Mutations in a nanobody against an AbiEii/AbiGii family toxin

Our target is a nucleotidyl transferase of the AbiEii/AbiGii toxin family.

Target sequence: MTVRGQLLLMLQTVAEALGEDFRERLVFVGGCTTALFITDEVTLEDVRATDDVDLIVDLAGYGEWAQLREELRQRGFAESPEDNVICRMRLRDLKVDFMPDDAGILGFTSHWYAAGIETAVTHELTDTLRIKKLSPELFVATKLEAYLGRGAGDLFMSRDMEDILLIVDGRPEIVDEILAAEAEVHRFIAEQFTVLLQNGDFEYFLEGNVRGPAGRTDIVRDRFVAISRGAG

Starting nanobody, numbered sequentially along the chain: EVQLVESGGGLVKPGGSLRLSCAASGFISSDDLSAWFRQAPGKEREFVSKINDGGRLFYADSVKGRFTISRDNAKNSLYLQMNSLRAEDTAVYYCARLITIDGLDVAIWGQGTLVTVSS

The two are predicted to dock like this:
């Protein structure tokens, strides 16, 4: 089974266990969803592995965090004493992180989680199974925020930067999607891409990470440039 | 505590070959992103090669076709086979791994092994 096939199976397994009510209210995020944004068939083969599924939870509809966790337990999600990540549950052997948009529970919050929930889009995993995922622009924004706030501080040693590059390479639509996004979202992305383009390692990062025929690196760079220049 | 130790560096003539090894001690996931970097005297550290979580191989343009990264998960070891070496490959070579500790990605670096390419 390919890495993409494994990721799709992980998403399907979690989506089935959640049930229809939760699928309509929770938003799938993070590295496991990267493949859902890729429209270039060649790039689909480059999707990286991950071993966890991440979801954002809007608590306004559930009352209390403890009540939400109990409902998840009834659906087969269990906490494990071996886990040292606050929002992690397990579905069989799958790690599933349920991240409420509440800094009091998480100890932090993403600037973009509320916007991500509000702009979430429906994705059909199968003919009968639908989930909510981030819009493409919010996926990029949340990955940039994660890159800035965590990780090794190095372009080459960042899973978040791999995911960003994969989207820019494998989804030509992303340029127009970001440029048409809400002003705050597209400005944030444009500013961060400007910083990336000024980073002395960025050309080496592209050369080392972009695959394809001669000229592909130039195409991908041009997309970063177009996004960085934006409408304003 | 995780530690990475490089070995296999040395003096070699242009056109020659070396194989670098990086052994990990302590408990780590065998599928973590793993990479080689190098730093020539007076220059900044630069990317050489990596294997990501999915097993994909990446190379800097300056080494493509000459260097091969590989990994032996049973031995917790990372390798860099360097062929057709050139003077500009002279550097201290570092291995690195990206591990997750308490939900944070942390890069662990080795101490480096010197490769000198000289007549």
């Amino acid at each position: 089974m390919t890495v993409r096939g494994q990721l799709l199976l992980m998403l399907q397994t979690v989506a089935e266990a959640l049930g229809e009510d939760f699928r309509e209210r929770l938003v799938f995020v993070g590295g496991c969803t990267t493949a859902l944004f890729i429209t270039d068939e060649v790039t689909l083969e480059d999707v990286r592995a991950t071993d966890d599924v991440d979801l954002i939870v809007d608590l306004a509809g559930y009352g209390e965090w403890a009540q939400l966790r109990e409902e998840l337990r009834q659906r087969g999600f269990a906490e494990s004493p071996e886990d040292n990540v606050i929002c992690r549950m397990r579905l069989r052997d799958l790690k599933v992180d349920f991240m409420p948009d509440d800094a009091g529970i998480l100890g932090f919050t993403s600037h973009w989680y509320a916007a991500g929930i509000e702009t979430a889009v429906t994705h059909e995993l199968t003919d009968t199974l639908r989930i909510k995922k981030l819009s493409p622009e919010l996926f990029v924004a949340t990955k940039l925020e994660a890159y800035l706030g965590r990780g090794a501080g190095d372009l080459f040693m960042s899973r978040d930067m791999e995911d960003i590059l994969l989207i820019v390479d494998g989804r030509p639509e992303i340029v127009d999607e970001i440029l048409a996004a809400e002003a705050e979202v597209h400005r944030f992305i444009a500013e961060q891409f400007t910083v990336l383009l000024q980073n002395g390692d960025f050309e080496y990062f592209l050369e080392g990470n972009v695959r394809g025929p001669a000229g592909r690196t130039d195409i991908v760079r041009d997309r970063f440039v177009a996004i960085s220049r934006g409408a304003g | 505590e995780v530690q990475l130790v490089e070995s296999g560096g040395g003096l070699v003539k242009p056109g020659g070959s070396l194989r670098l090894s990086c052994a990990a001690s302590g408990f780590i996931s065998s599928d973590d992103l793993s990479a080689w970097f190098r730093q020539a005297p007076g220059k900044e550290r630069e990317f050489v090669s990596k294997i990501n979580d999915g097993g994909r191989l990446f190379y800097a343009d300056s080494v493509k076709g000459r260097f091969t990264i590989s990994r032996d998960n049973a031995k917790n070891s990372l390798y860099l086979q360097m062929n057709s070496l050139r003077a500009e490959d002279t550097a201290v070579y570092y291995c690195a791994r990206l591990i997750t500790i308490d939900g944070l990605d942390v890069a662990i670096w080795g101490q480096g092994t010197l490769v000198t390419v000289s007549s």

Every structure and outcome here is computed, and none has been measured in an experiment.

Mutant 1. Predicted binding, given N52R, drops sharply against the starting design, our template. The binder's N52, in CDR2, hydrogen-bonds to target E162, and with arginine there the complex cannot be modelled reliably. You might expect arginine to suit a glutamate, but it is probably too long for a spot that a short amide already reaches.

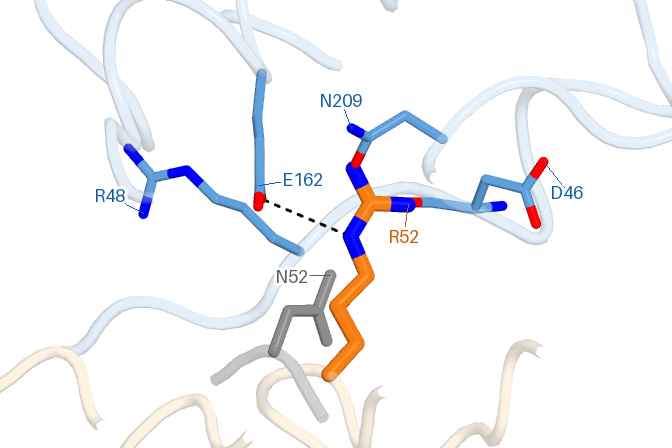
N52R near target E162 and N209, with the old side chain in gray, the new one in orange and target residues in blue. Dashes in these pictures mark polar contacts in a single prediction; only those that persist from model to model count as bonds in the text.

Mutant 2. With D53Y and L98Y together, affinity is expected to fall a long way. The binder's D53, in CDR2, forms salt bridges with target R48 and R159, while its L98, in CDR3, lies against target M157 and R159. The mutant has no dependable placement. Lost charge or added bulk could be responsible, and we cannot separate them here.

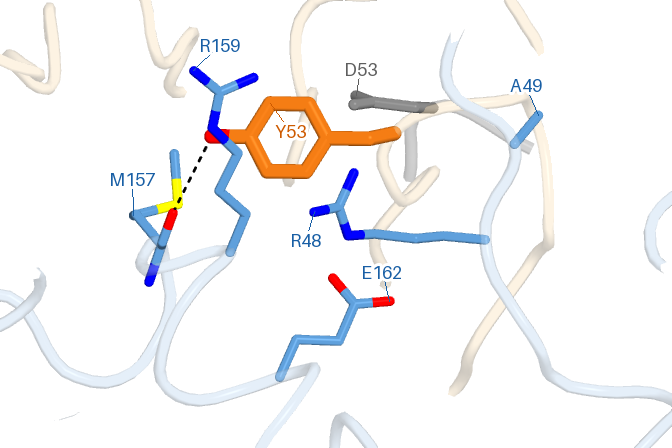
D53Y with target R48, A49 and R159.

Mutant 3. In the R56E mutant, the predicted association is far weaker than in the template. The binder's R56, in CDR2, pairs with target D46 but also sits near the positive target R211. Glutamate might suit R211, yet no convincing complex emerges, which suggests that facing D46 with a like charge costs more.

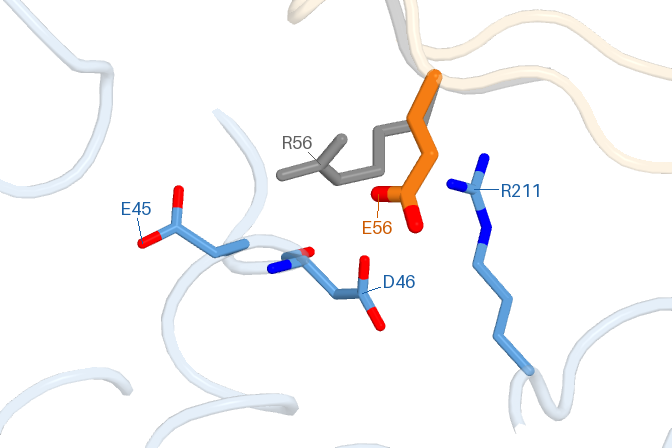
R56E, overlaid on the template's pose, with target E45, D46 and R211.

Mutant 4. Modelled binding with D53T alone drops steeply, and the binder's position becomes uncertain. Threonine is small, so bulk is an unlikely explanation. It is also neutral, and this template seems to depend on aspartate's attraction to target R48 and R159.

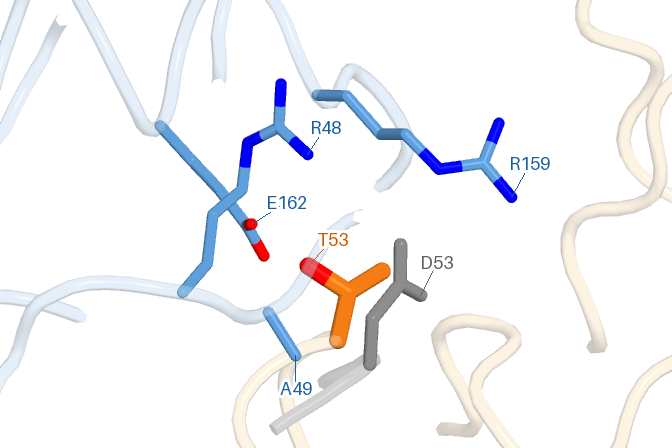
D53T beside target R48, A49 and R159.

Mutant 5. If we combine L33I and L98A, predicted affinity decreases greatly. The binder's L33, in CDR1, and L98 both rest on target M157. Isoleucine moves a branch toward the backbone, and alanine removes most of a side chain. No reliable arrangement is found, perhaps because the methionine loses its hydrophobic cover, though we cannot blame either mutation alone.

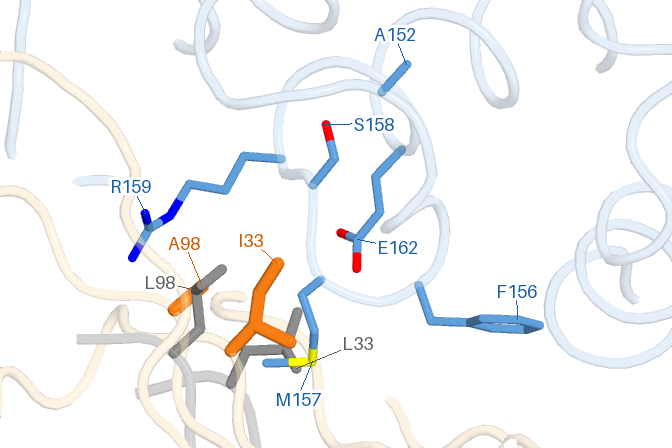
L33I and L98A around target F156, M157 and R159.

Mutant 6. The D53N mutant is predicted to hold the target far more weakly than the template does. Asparagine keeps roughly the shape of aspartate but cannot form its salt bridges to target R48 and R159. The modelled complex is again unreliable, so in this background the charge appears to matter.

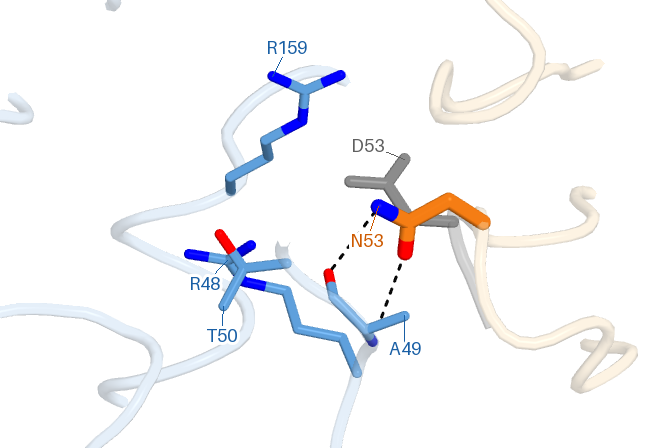
D53N with target R48, A49, T50 and R159.

Mutant 7. Computed binding, given D53Q and G103F, falls heavily. The first mutation removes the same salt bridges. The second puts a large ring in CDR3, where the binder's glycine only grazes target V85 and R150. With no trustworthy structure, and the lost charge a plausible cause already, we learn little about phenylalanine.

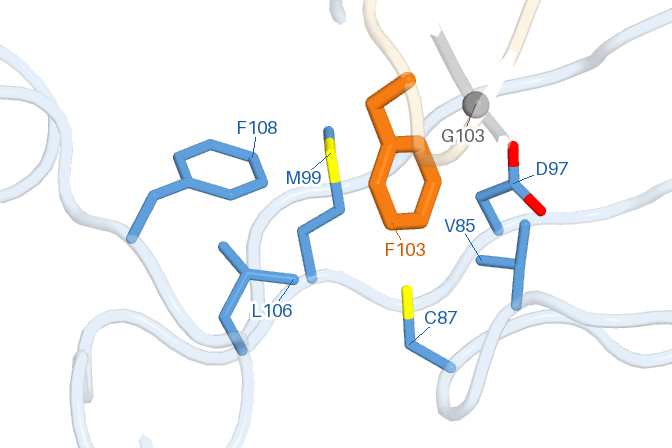
G103F with target V85, C87, M99 and F108.

Mutant 8. With D105R, we can expect a large decrease in affinity. The binder's D105, in CDR3, forms a salt bridge with target R159, and the mutant cannot be placed with confidence. Reversing the charge presumably turns attraction into repulsion. Our template is still the starting design.

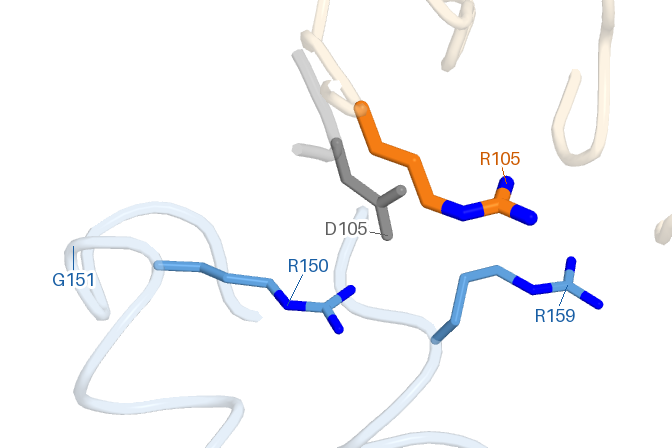
D105R near target R150, G151 and R159.

Mutant 9. In the T100E mutant, the predicted association is stronger than in the template. The binder's T100, in CDR3, hardly reaches target R159, whereas glutamate forms a salt bridge with target R88. It also approaches the negative target D52, but the new pairing seems to outweigh that. We carry T100E forward in the new template.

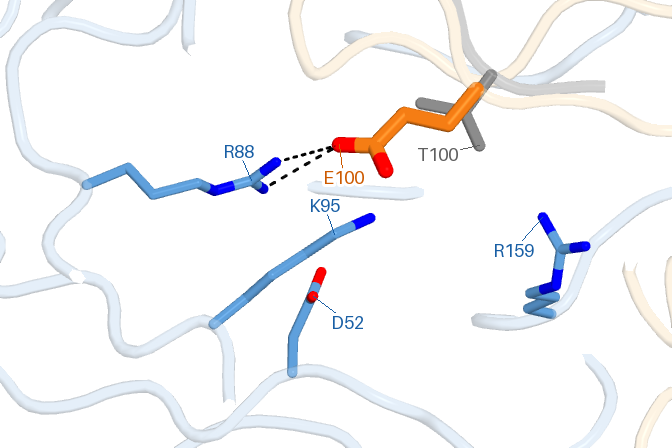
T100E with target D52, R88, K95 and R159.

Mutant 10. Predicted binding with L33F and R97Q drops far below the template's. The binder's L33 sits against target M157, which its R97, in CDR3, only brushes. No clear binding mode remains. The ring may crowd the methionine, or losing arginine may unsettle the loop.

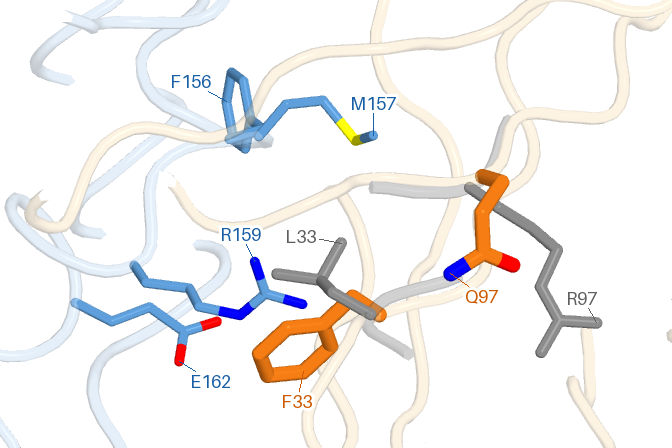
L33F and R97Q, overlaid on the template's pose, with target F156, M157 and R159.

Mutant 11. If R56I and E100D come together, affinity is predicted to decrease substantially. The binder's I56 still touches target D46 and R211, but loses the salt bridge to D46 and a hydrogen bond to the backbone of target N209. Its D100 loses target R88. New contacts elsewhere, including a salt bridge from binder R45 to target D154, apparently fail to compensate.

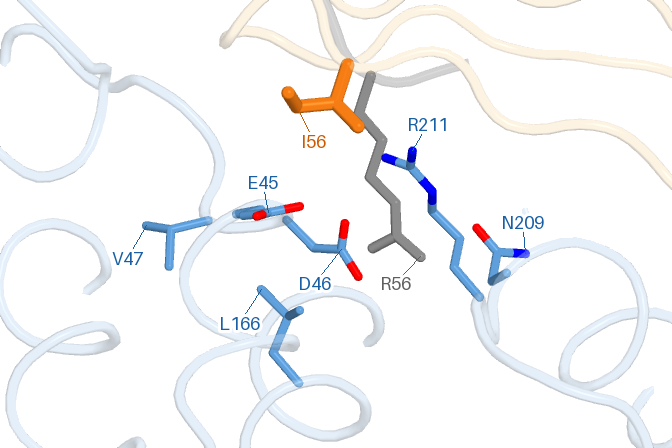
R56I among target D46, N209 and R211.

Mutant 12. The L33R mutant has a much weaker modelled hold than the template. Arginine keeps contact with target M157 and even pairs with target E162, but it brings positive charge close to target R48 and R159. Meanwhile, binder K50 and R56 lose their hydrogen bonds to the backbones of target F156 and N209. Repulsion and disturbed neighbors probably outweigh the added salt bridge.

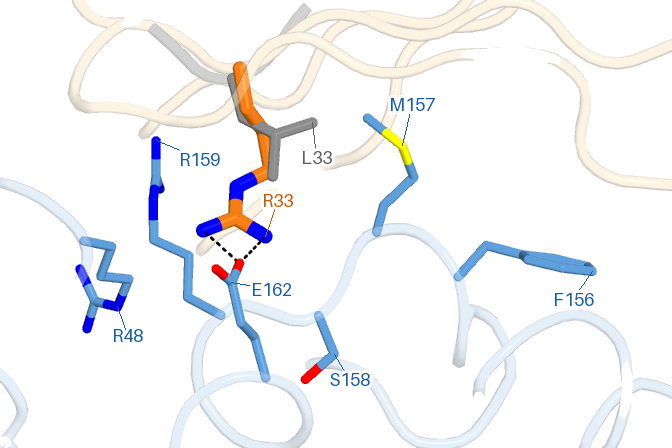
L33R with target R48, M157, R159 and E162.

Mutant 13. Computed binding, given E100D alone, drops sharply. Aspartate is one methylene shorter, and it loses the salt bridge to target R88 while staying near target D52. It seems to keep the repulsion without the attraction. Those same hydrogen bonds from binder K50 and R56 also disappear. Notice that E100D could account for mutant 11, so the cost of R56I remains unknown.

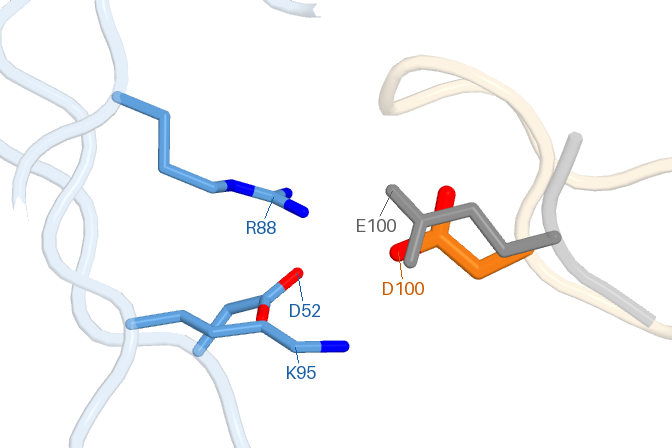
E100D near target D52, R88 and K95.

Mutant 14. With A107I, affinity is expected to increase. The binder's A107, in CDR3, scarcely meets target M157. Isoleucine settles against both M157 and target A152, and binder A35 now contacts the methionine too. The larger hydrophobic side chain probably fills spare room around it. A107I joins T100E in the template.

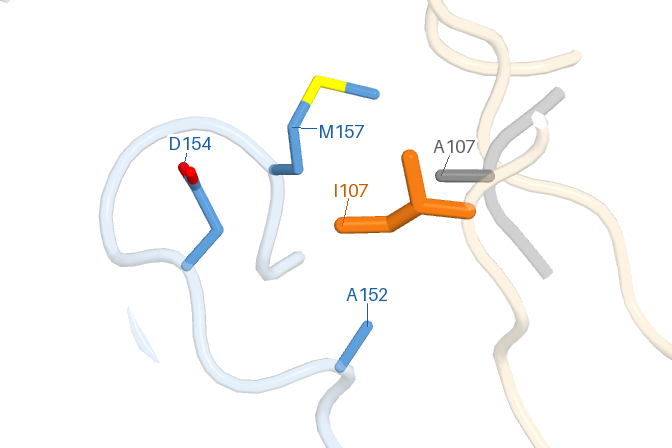
A107I with target A152, D154 and M157.

Mutant 15. In the mutant carrying D53N and L57E, predicted binding is stronger than in the template. The binder's D53, which in this template pairs only with target R159, gives way to an asparagine that just skims target A49. Nearby in CDR2, the backbone of L57 hydrogen-bonds to target R211, whereas E57 has no lasting contact. Binder I107 gains contact with target D154, and binder E100 loses its bridge to target R88. These contacts do not explain the gain. Remember that D53N alone fares badly in mutant 6, so either L57E or the altered template may make the difference. We keep both mutations.

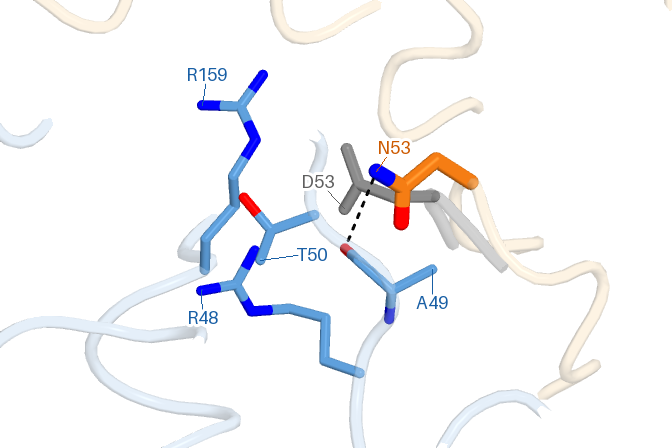
D53N beside target R48, A49, T50 and R159.

Mutant 16. Modelled binding, given N53V and F58H, falls steeply. The binder's V53 rests on target A49 more fully than asparagine does. Its H58, in CDR2, keeps phenylalanine's contact with target N209 and adds hydrogen bonds to that residue and the backbone of target G208. Binder K50 also gains a salt bridge with target E162. The contacts therefore leave the loss unexplained, although taking polar groups out of water can cost more than their new bonds return.

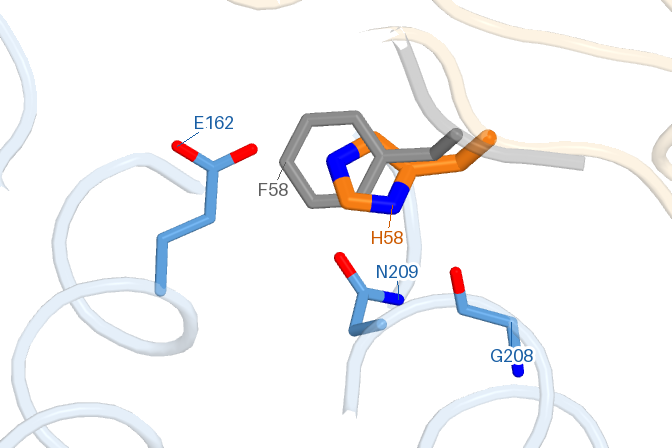
F58H with target E162, G208 and N209.

The best design in the series is mutant 15, which carries D53N, L57E, T100E and A107I. Its interface is modelled with confidence, and it is predicted to bind far better than the start.

Final sequence: EVQLVESGGGLVKPGGSLRLSCAASGFISSDDLSAWFRQAPGKEREFVSKINNGGREFYADSVKGRFTISRDNAKNSLYLQMNSLRAEDTAVYYCARLIEIDGLDVIIWGQGTLVTVSS

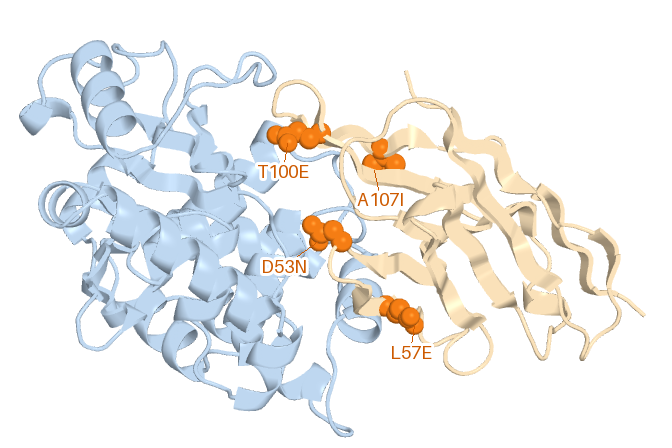
The whole final complex, with the target in pale blue, the binder in pale orange and side chains that differ from the start as orange spheres.

So what does this target want? First, the predictions favor hydrophobic cover for its F156 and M157 loop. Binder F47 meets the phenylalanine, while L33, A35, F37, L98 and I107 surround the methionine, with isoleucine preferred to alanine at 107.

Second, they favor well-placed polar partners around that patch. Binder D32 and D105 offer acids to target R159, binder R56 pairs with target D46, and the binder's short N52 hydrogen-bonds to target E162. Binder K50 and F58 engage target N209. At binder position 100, glutamate ranks above threonine and aspartate, although its salt bridge is absent from the final model. Position 53 depends on context: the starting design favors aspartate, while the final one accepts asparagine alongside E57.

Finally, the predictions argue against arginine at binder positions 33, 52 and 105, against glutamate at 56, and against combining V53 with H58. Every tested replacement of L33 or L98 also ranks poorly, though mostly in paired mutations, so the predictions favor keeping both leucines.